A lone cysteine lay exposed on a helix of the target, among hydrophobic and basic side chains. The target was a putative two-component transcriptional regulator of the winged helix family from Paludibacter, possibly a single domain of it, and its partner was an 89-residue minibinder.

Target sequence: MENERIIFKAHSEALEKLLKTPSYTIGAYSIDVQKKTLTLGAETTRLTNKELHLLILLAANPNVMLERKYLLETIWDENNYFNGRSMDVYLCKLRKLLKADTNLIIINIHGKGYKLIAPSK

Starting binder: MTDEEKAFALVERLILEGKTPEEIALTVFVEYPAMMESPALVEFLDEKSKSPSRKIREGARRFKAYLPDYRIAHRIVDREDERRRRGNQ

In silico complex, binder last:
């Protein structure tokens, strides 16, 4: 009980820390955390909470595989089958949102996790 | 070729490349989003489950098994996103 509360709080604090950064840049896109928007040039798209959270986690960890368990525990607060399928759907939506920058791609690594491929900078 | 025929060719190619259902879904959703919900995809995968190629048979069966829960999750995600838009009004 108390150990579960401590683990849950640590995951929540990790996400909250990322949410304190006001913006992120991913290739040609910018993310405004307060407005929950993704902008490329003159085009701006609103993000849902799950889209924003997944995207900033990936943007903070470019070119590194984030495991399914980590993503589910951090954003959904638990790793279960149905949340896993919902995450897959959100990642499909995010891959589509990023397709205009051909140097960026969200990939799935053999069913084990997701990675944002981005140029080194 | 029709968009449907192009989508089927893409799915078969990804199976031959050894992609997982999650990897196939990522690609097909971006290029042919309506195909992820199409009954024709299930029929195509049923046909490919009888292919002389073991790799195509196994990949088709694996992707077919993935689709029902993906489709349910997609509807749930869309419903949640719609509620949040209404709740923000």
């Amino acid at each position: 009980m108390e150990n579960e509360r401590i683990i849950f709080k640590a995951h929540s604090e990790a996400l909250e820390k990322l949410l304190k950064t006001p913006s992120y840049t991913i290739g040609a896109y910018s993310i405004d955390v307060q407005k929950k928007t993704l902008t490329l040039g003159a085009e701006t798209t609103r993000l849902t909470n799950k889209e924003l959270h997944l995207l900033i986690l990936l943007a903070a960890n470019p070119n590194v595989m984030l495991e399914r368990k980590y993503l589910l525990e951090t954003i959904w607060d638990e790793n279960n089958y149905f949340n896993g399928r919902s995450m897959d759907v959100y990642l499909c939506k995010l891959r589509k949102l990023l397709k205009a920058d051909t140097n960026l791609i969200i990939i799935n690594i053999h069913g084990k996790g997701y990675k944002l491929i981005a140029p080194s900078k | 070729m029709t968009d449907e025929e192009k989508a089927f060719a893409l799915v078969e190619r990804l199976i031959l490349e050894g992609k997982t259902p999650e990897e196939i879904a990522l690609t097909v959703f971006v290029e042919y989003p309506a195909m992820m919900e199409s009954p024709a995809l299930v029929e195509f995968l049923d046909e490919k489950s009888k292919s002389p190629s073991r790799k195509i048979r196994e990949g088709a069966r694996r992707f077919k098994a993935y689709l029902p829960d993906y489709r349910i999750a997609h509807r749930i995600v869309d419903r949640e996103d719609e509620r949040r838009r209404r709740g923000n009004q």

Binder helix 2 lay against that cysteine, Cys92, and the target strand around Asn108, while binder helix 5 ran along target Arg85, Val89 and Lys93. All structures and effects on binding were computed predictions, not measurements. Each trial was built on and compared with the best design so far, called the reference.

## Trial 1: Position 55

The first mutation modeled was K55A, and it appeared to enhance binding. Neither lysine nor alanine at this helix 5 position made steady contact with the target. Farther along, binder Arg85 gained a salt bridge to target Glu51 and a hydrogen bond to the Arg46 backbone, so any benefit was presumably indirect. K55A was carried forward.

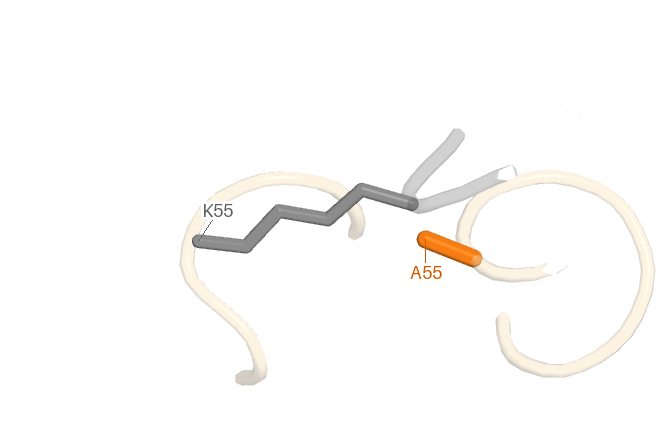
K55A, with the old side chain gray and the new one orange; target residues, blue in other close-ups, are too distant to appear. The close-ups each come from a single predicted structure, whose polar contacts are dashed; the text goes by what most predictions agree on, which may be fewer bonds.

## Trial 2: Positions 22 and 84

With E22Q and R84E introduced, binding was predicted to improve. In helix 2, Glu22 had paired with target Arg85 but sat near the like charge of Asp88; neutral Gln22 rested on Asn108 instead. In helix 5, Arg84 had only grazed target Asn49, whereas Glu84 formed a salt bridge with Lys36, packed against Thr48 and Asn49, and hydrogen-bonded to the Asn49 backbone. Either change may have improved the charge match, and both entered the reference.

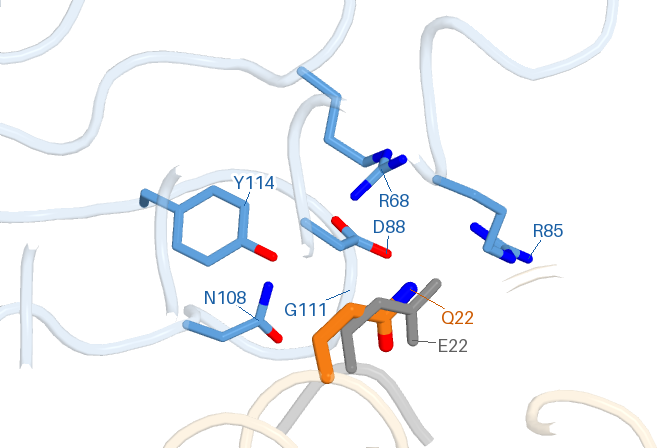
E22Q among target Arg85, Asp88, Asn108 and Tyr114.

## Trial 3: Positions 27, 29 and 73

The predicted affinity conferred by T27A, F29M and A73V trailed far behind that of the reference. In helix 2, Ala27 lost threonine's hydrogen bond to target Arg95, and Met29 reached only Cys92, where phenylalanine had also covered Lys93 and Lys96. In helix 5, Val73 added contacts with target Ser86 and Val89. More contact there did not rescue the set, which was discarded.

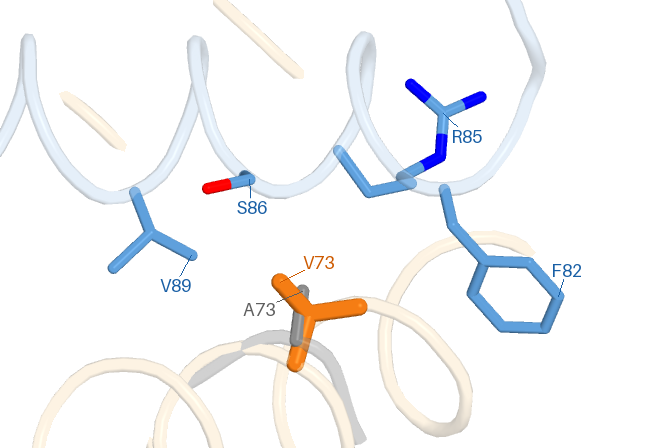
A73V beside target Phe82, Arg85, Ser86 and Val89.

## Trial 4: Positions 20, 29 and 66

Together, T20E, F29V and Y66N likely disfavored complex formation, and strongly. The binder's loop residue 20 lost its hydrogen bond to target Asn108, Val29 met Val89 instead of the Cys92 patch, and Asn66 in helix 5 kept neither of tyrosine's contacts with target Arg85 and Asp88. The whole binder shifted, plausibly because two aromatic supports had shrunk at once. The reference stood.

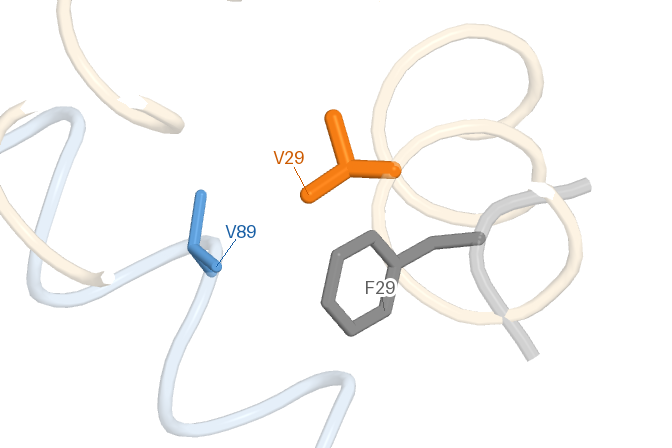
F29V near target Val89, with the old binder laid onto the new pose.

## Trial 5: Positions 66 and 78

Variant Y66E/D78E behaved in the prediction as a compromised binder. Glu66 formed a salt bridge with target Arg85 but gave up the ring's packing there and its hydrogen bond to Asp88. Glu78, also in helix 5, lost aspartate's salt bridge to target Lys93 despite keeping the charge. The new ion pair apparently did not repay these losses, and neither mutation was kept.

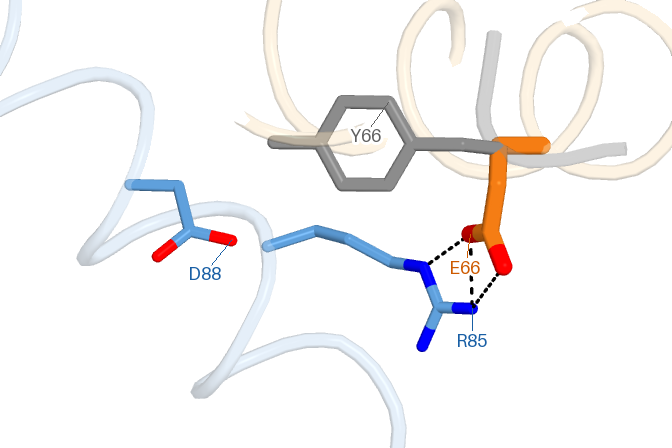
Y66E facing target Arg85 and Asp88.

## Trial 6: Position 70

Modeled alone, Y70Q appeared to impair binding severely. Tyr70 in helix 5 had lain against target Val89 and Cys92; glutamine instead hydrogen-bonded to the side chain and backbone of target Arg85. This isolated change suggested that covering the nonpolar patch was worth more than added polar bonds, for which water competes. Tyrosine was retained.

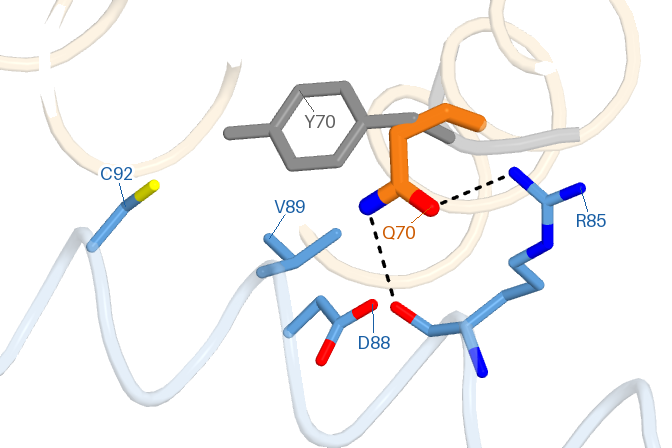
Y70Q with target Arg85, Asp88, Val89 and Cys92.

## Trial 7: Positions 27, 78 and 84

On introduction of T27E, D78W and E84H, binding was expected to stay about the same. Glu27 turned a hydrogen bond with target Arg95 into a salt bridge, while Trp78 lost the pairing with Lys93. His84 gave up target Lys36 but still touched Thr48 and bonded to the Leu47 backbone. Gains and losses may have canceled, or these ion pairs mattered little. The reference was unchanged.

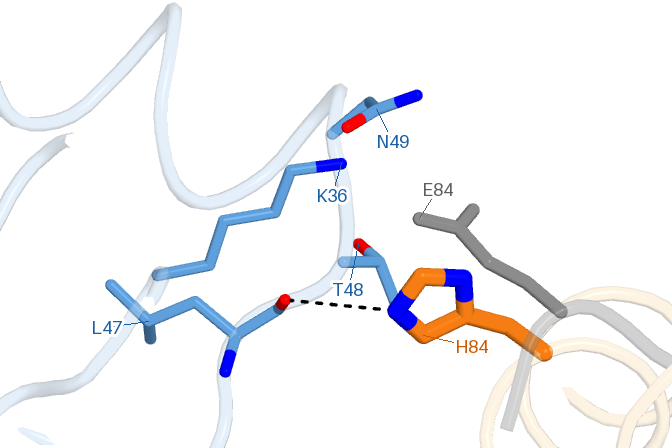
E84H near target Lys36, Leu47, Thr48 and Asn49.

## Trial 8: Positions 34 and 74

The computed affinity with A34P and H74K roughly equaled that of the reference. Position 34, in helix 3, had no lasting target contact in either form. In helix 5, Lys74 leaned on target Val89 as histidine had, probably through its hydrocarbon stem. Neither mutation was adopted.

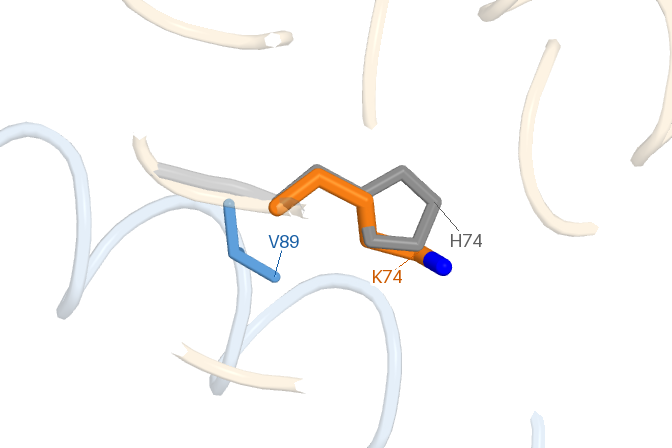
H74K beside target Val89.

## Trial 9: Positions 25, 26 and 30

The helix 2 mutations A25I, L26T and V30Q were predicted to disfavor complex formation greatly. Leu26 had nestled among target Leu91, Cys92, Arg95, Ile107, Asn108 and Tyr114; the smaller, polar threonine engaged only Arg95. Gln30 merely brushed target Arg95 and Lys99, where valine had packed against both and Lys96, and position 25 lost a faint contact with Cys92. Lost hydrophobic packing was the probable cause, and the set was dropped.

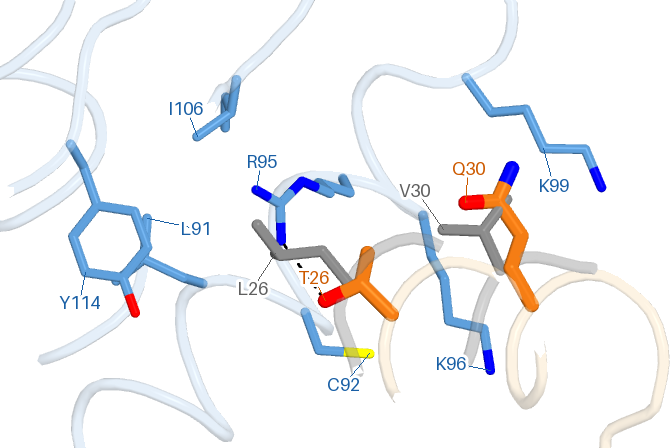
L26T and V30Q with target Cys92, Arg95, Lys96, Lys99 and Tyr114.

## Trial 10: Positions 26 and 72

Variant L26F/I72E was modeled as a much poorer binder. Phe26 kept most of leucine's target neighbors, exchanging Asn108 for Ile106, but binder Thr20 and Gln22 let go of Asn108, and Glu23 lost its salt bridge to target Arg95. Position 72 in helix 5 had no steady target contact before or after. The ring may have crowded the pocket, or Glu72 may have unsettled the binder itself. Neither was kept.

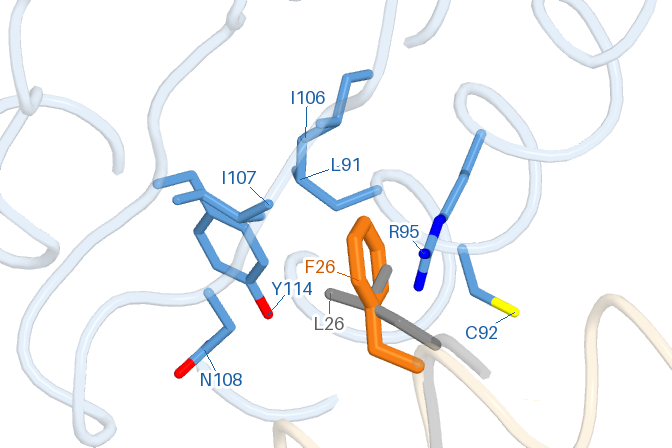
L26F among target Leu91, Cys92, Arg95, Ile106, Ile107 and Tyr114.

## Trial 11: Positions 26, 30 and 66

The next model combined L26Y, V30A and Y66A, which appeared to weaken binding sharply. Tyr26 lay on target Cys92 and Lys93, outside leucine's pocket, and neither alanine held the contacts of its predecessor. The binder settled into a different pose. With three packing residues altered together, no single one could be blamed, and the reference remained.

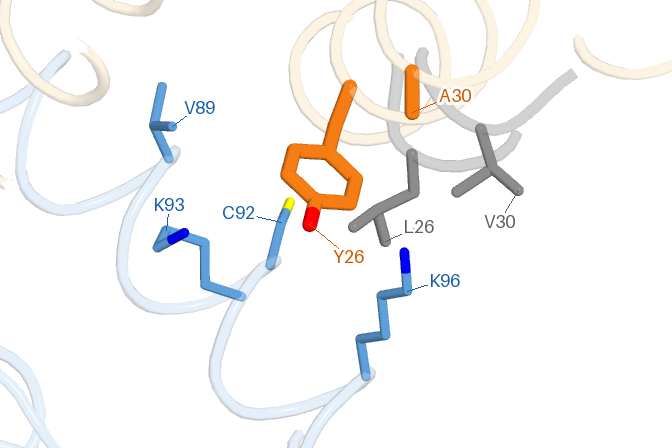
L26Y and V30A near target Val89, Cys92, Lys93 and Lys96, with the old binder laid onto the new pose.

## Trial 12: Positions 26 and 85

With L26Y and R85P in the binder, predicted binding fell steeply. Tyr26 retained only target Cys92 and Arg95 from leucine's surroundings. Binder Pro85 lost arginine's salt bridge to target Glu51, although its backbone bonded to Lys36. Tyrosine again seemed a poor fit, but proline could also have distorted the end of helix 5. Both were discarded.

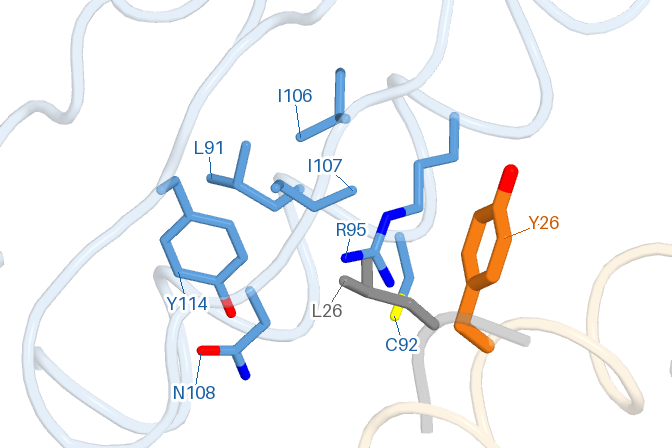
L26Y with target Cys92, Arg95, Ile107, Asn108 and Tyr114.

## Trial 13: Position 73

The affinity predicted for A73S fell short of that of the reference. Serine packed against target Arg85 just as alanine had, so the local contacts did not explain the result. Farther away, binder Thr20 and Glu23 lost hydrogen bonds to target Asn108, and Glu23 its pairing with Arg95. Burying an unpartnered hydroxyl was one possible cost. Alanine stayed.

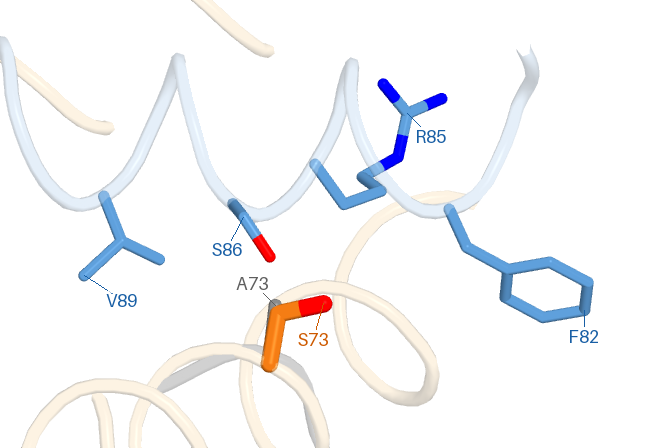
A73S beside target Phe82, Arg85, Ser86 and Val89.

## Trial 14: Positions 27, 68 and 69

In combination, T27I, P68K and D69E likely favored complex formation. In helix 5, Glu69 preserved aspartate's packing against target Arg85 and, with its longer reach, added a salt bridge. Ile27 gave up the hydrogen bond to target Arg95 and scarcely touched it. Position 68 remained off the interface, though removing proline may have steadied the helix. The contributions could not be separated, and all three joined the reference.

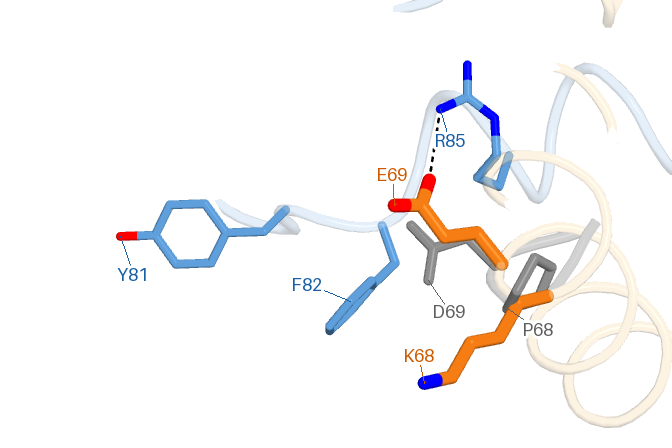
D69E and P68K near target Tyr81, Phe82 and Arg85.

## Trial 15: Positions 23, 81 and 88

Variant E23L/D81E/N88W behaved computationally as a binder equivalent to the reference. In helix 2, Leu23 lost glutamate's packing and its hydrogen bond to the target His110 backbone. In helix 5, Glu81 hydrogen-bonded to target Thr48 instead of Tyr90, still paired with Lys93 and still near the like charge of Glu51. Trp88 newly covered target Arg46, Leu47 and Thr48, perhaps offsetting the loss at position 23. The set was not adopted.

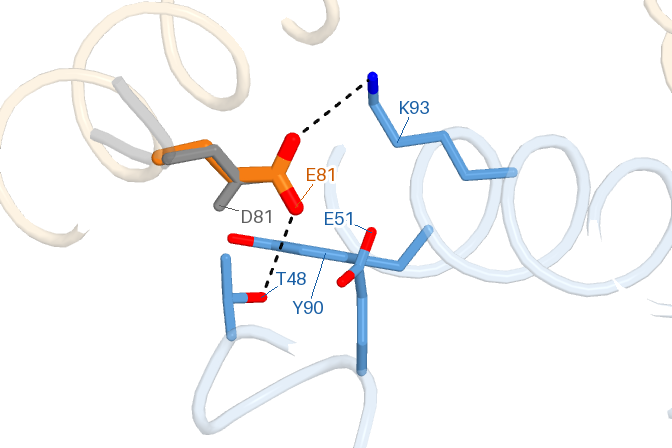
D81E among target Thr48, Glu51, Tyr90 and Lys93.

## Trial 16: Position 30

Modeled by itself, V30L appeared to impair binding. Leucine still lay against target Arg95, Lys96 and Lys99 but lost valine's contact with Cys92. Binder Phe29 regained contacts with target Cys92 and Lys96 without making up the difference. Since both side chains were hydrophobic, valine's compact shape probably fitted better, and it was retained.

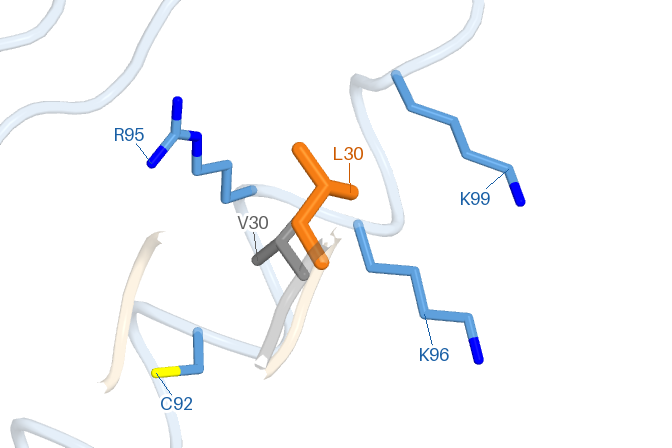
V30L against target Cys92, Arg95, Lys96 and Lys99.

## The resulting design

The best design came from trial 14 and carried E22Q, T27I, K55A, P68K, D69E and R84E. It was predicted to bind far better than the start, with a confidently modeled interface.

Final binder: MTDEEKAFALVERLILEGKTPQEIALIVFVEYPAMMESPALVEFLDEKSKSPSRAIREGARRFKAYLKEYRIAHRIVDREDERERRGNQ

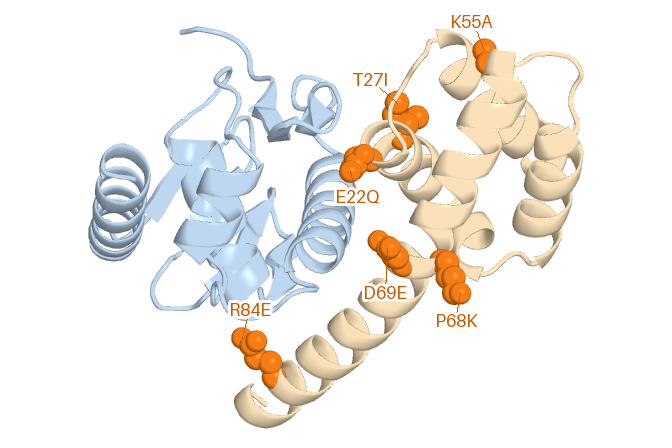
The final complex, with the target pale blue, the binder pale orange and side chains that differ from the start as orange spheres.

The predictions favored a closely fitted nonpolar center over target Val89, Cys92 and Arg95. Single mutations gave the clearest evidence, supporting an aromatic residue at binder position 70, compact valine at 30 and small, nonpolar alanine at 73. Combined mutations also pointed to leucine at 26 and aromatic rings at 29 and 66, since every variant that replaced them fared worse.

Around this center, the favored designs placed binder Glu69 against target Arg85, Glu84 against Lys36, and neutral glutamine at 22, where an acid had approached Asp88, although none was tested alone. Binder positions 23, 74, 81, 84 and 88 tolerated change in the combinations tried. What the predictions discouraged was trading central packing for polar bonds, shrinking the aromatic supports, or putting bulkier side chains where leucine and valine already fitted.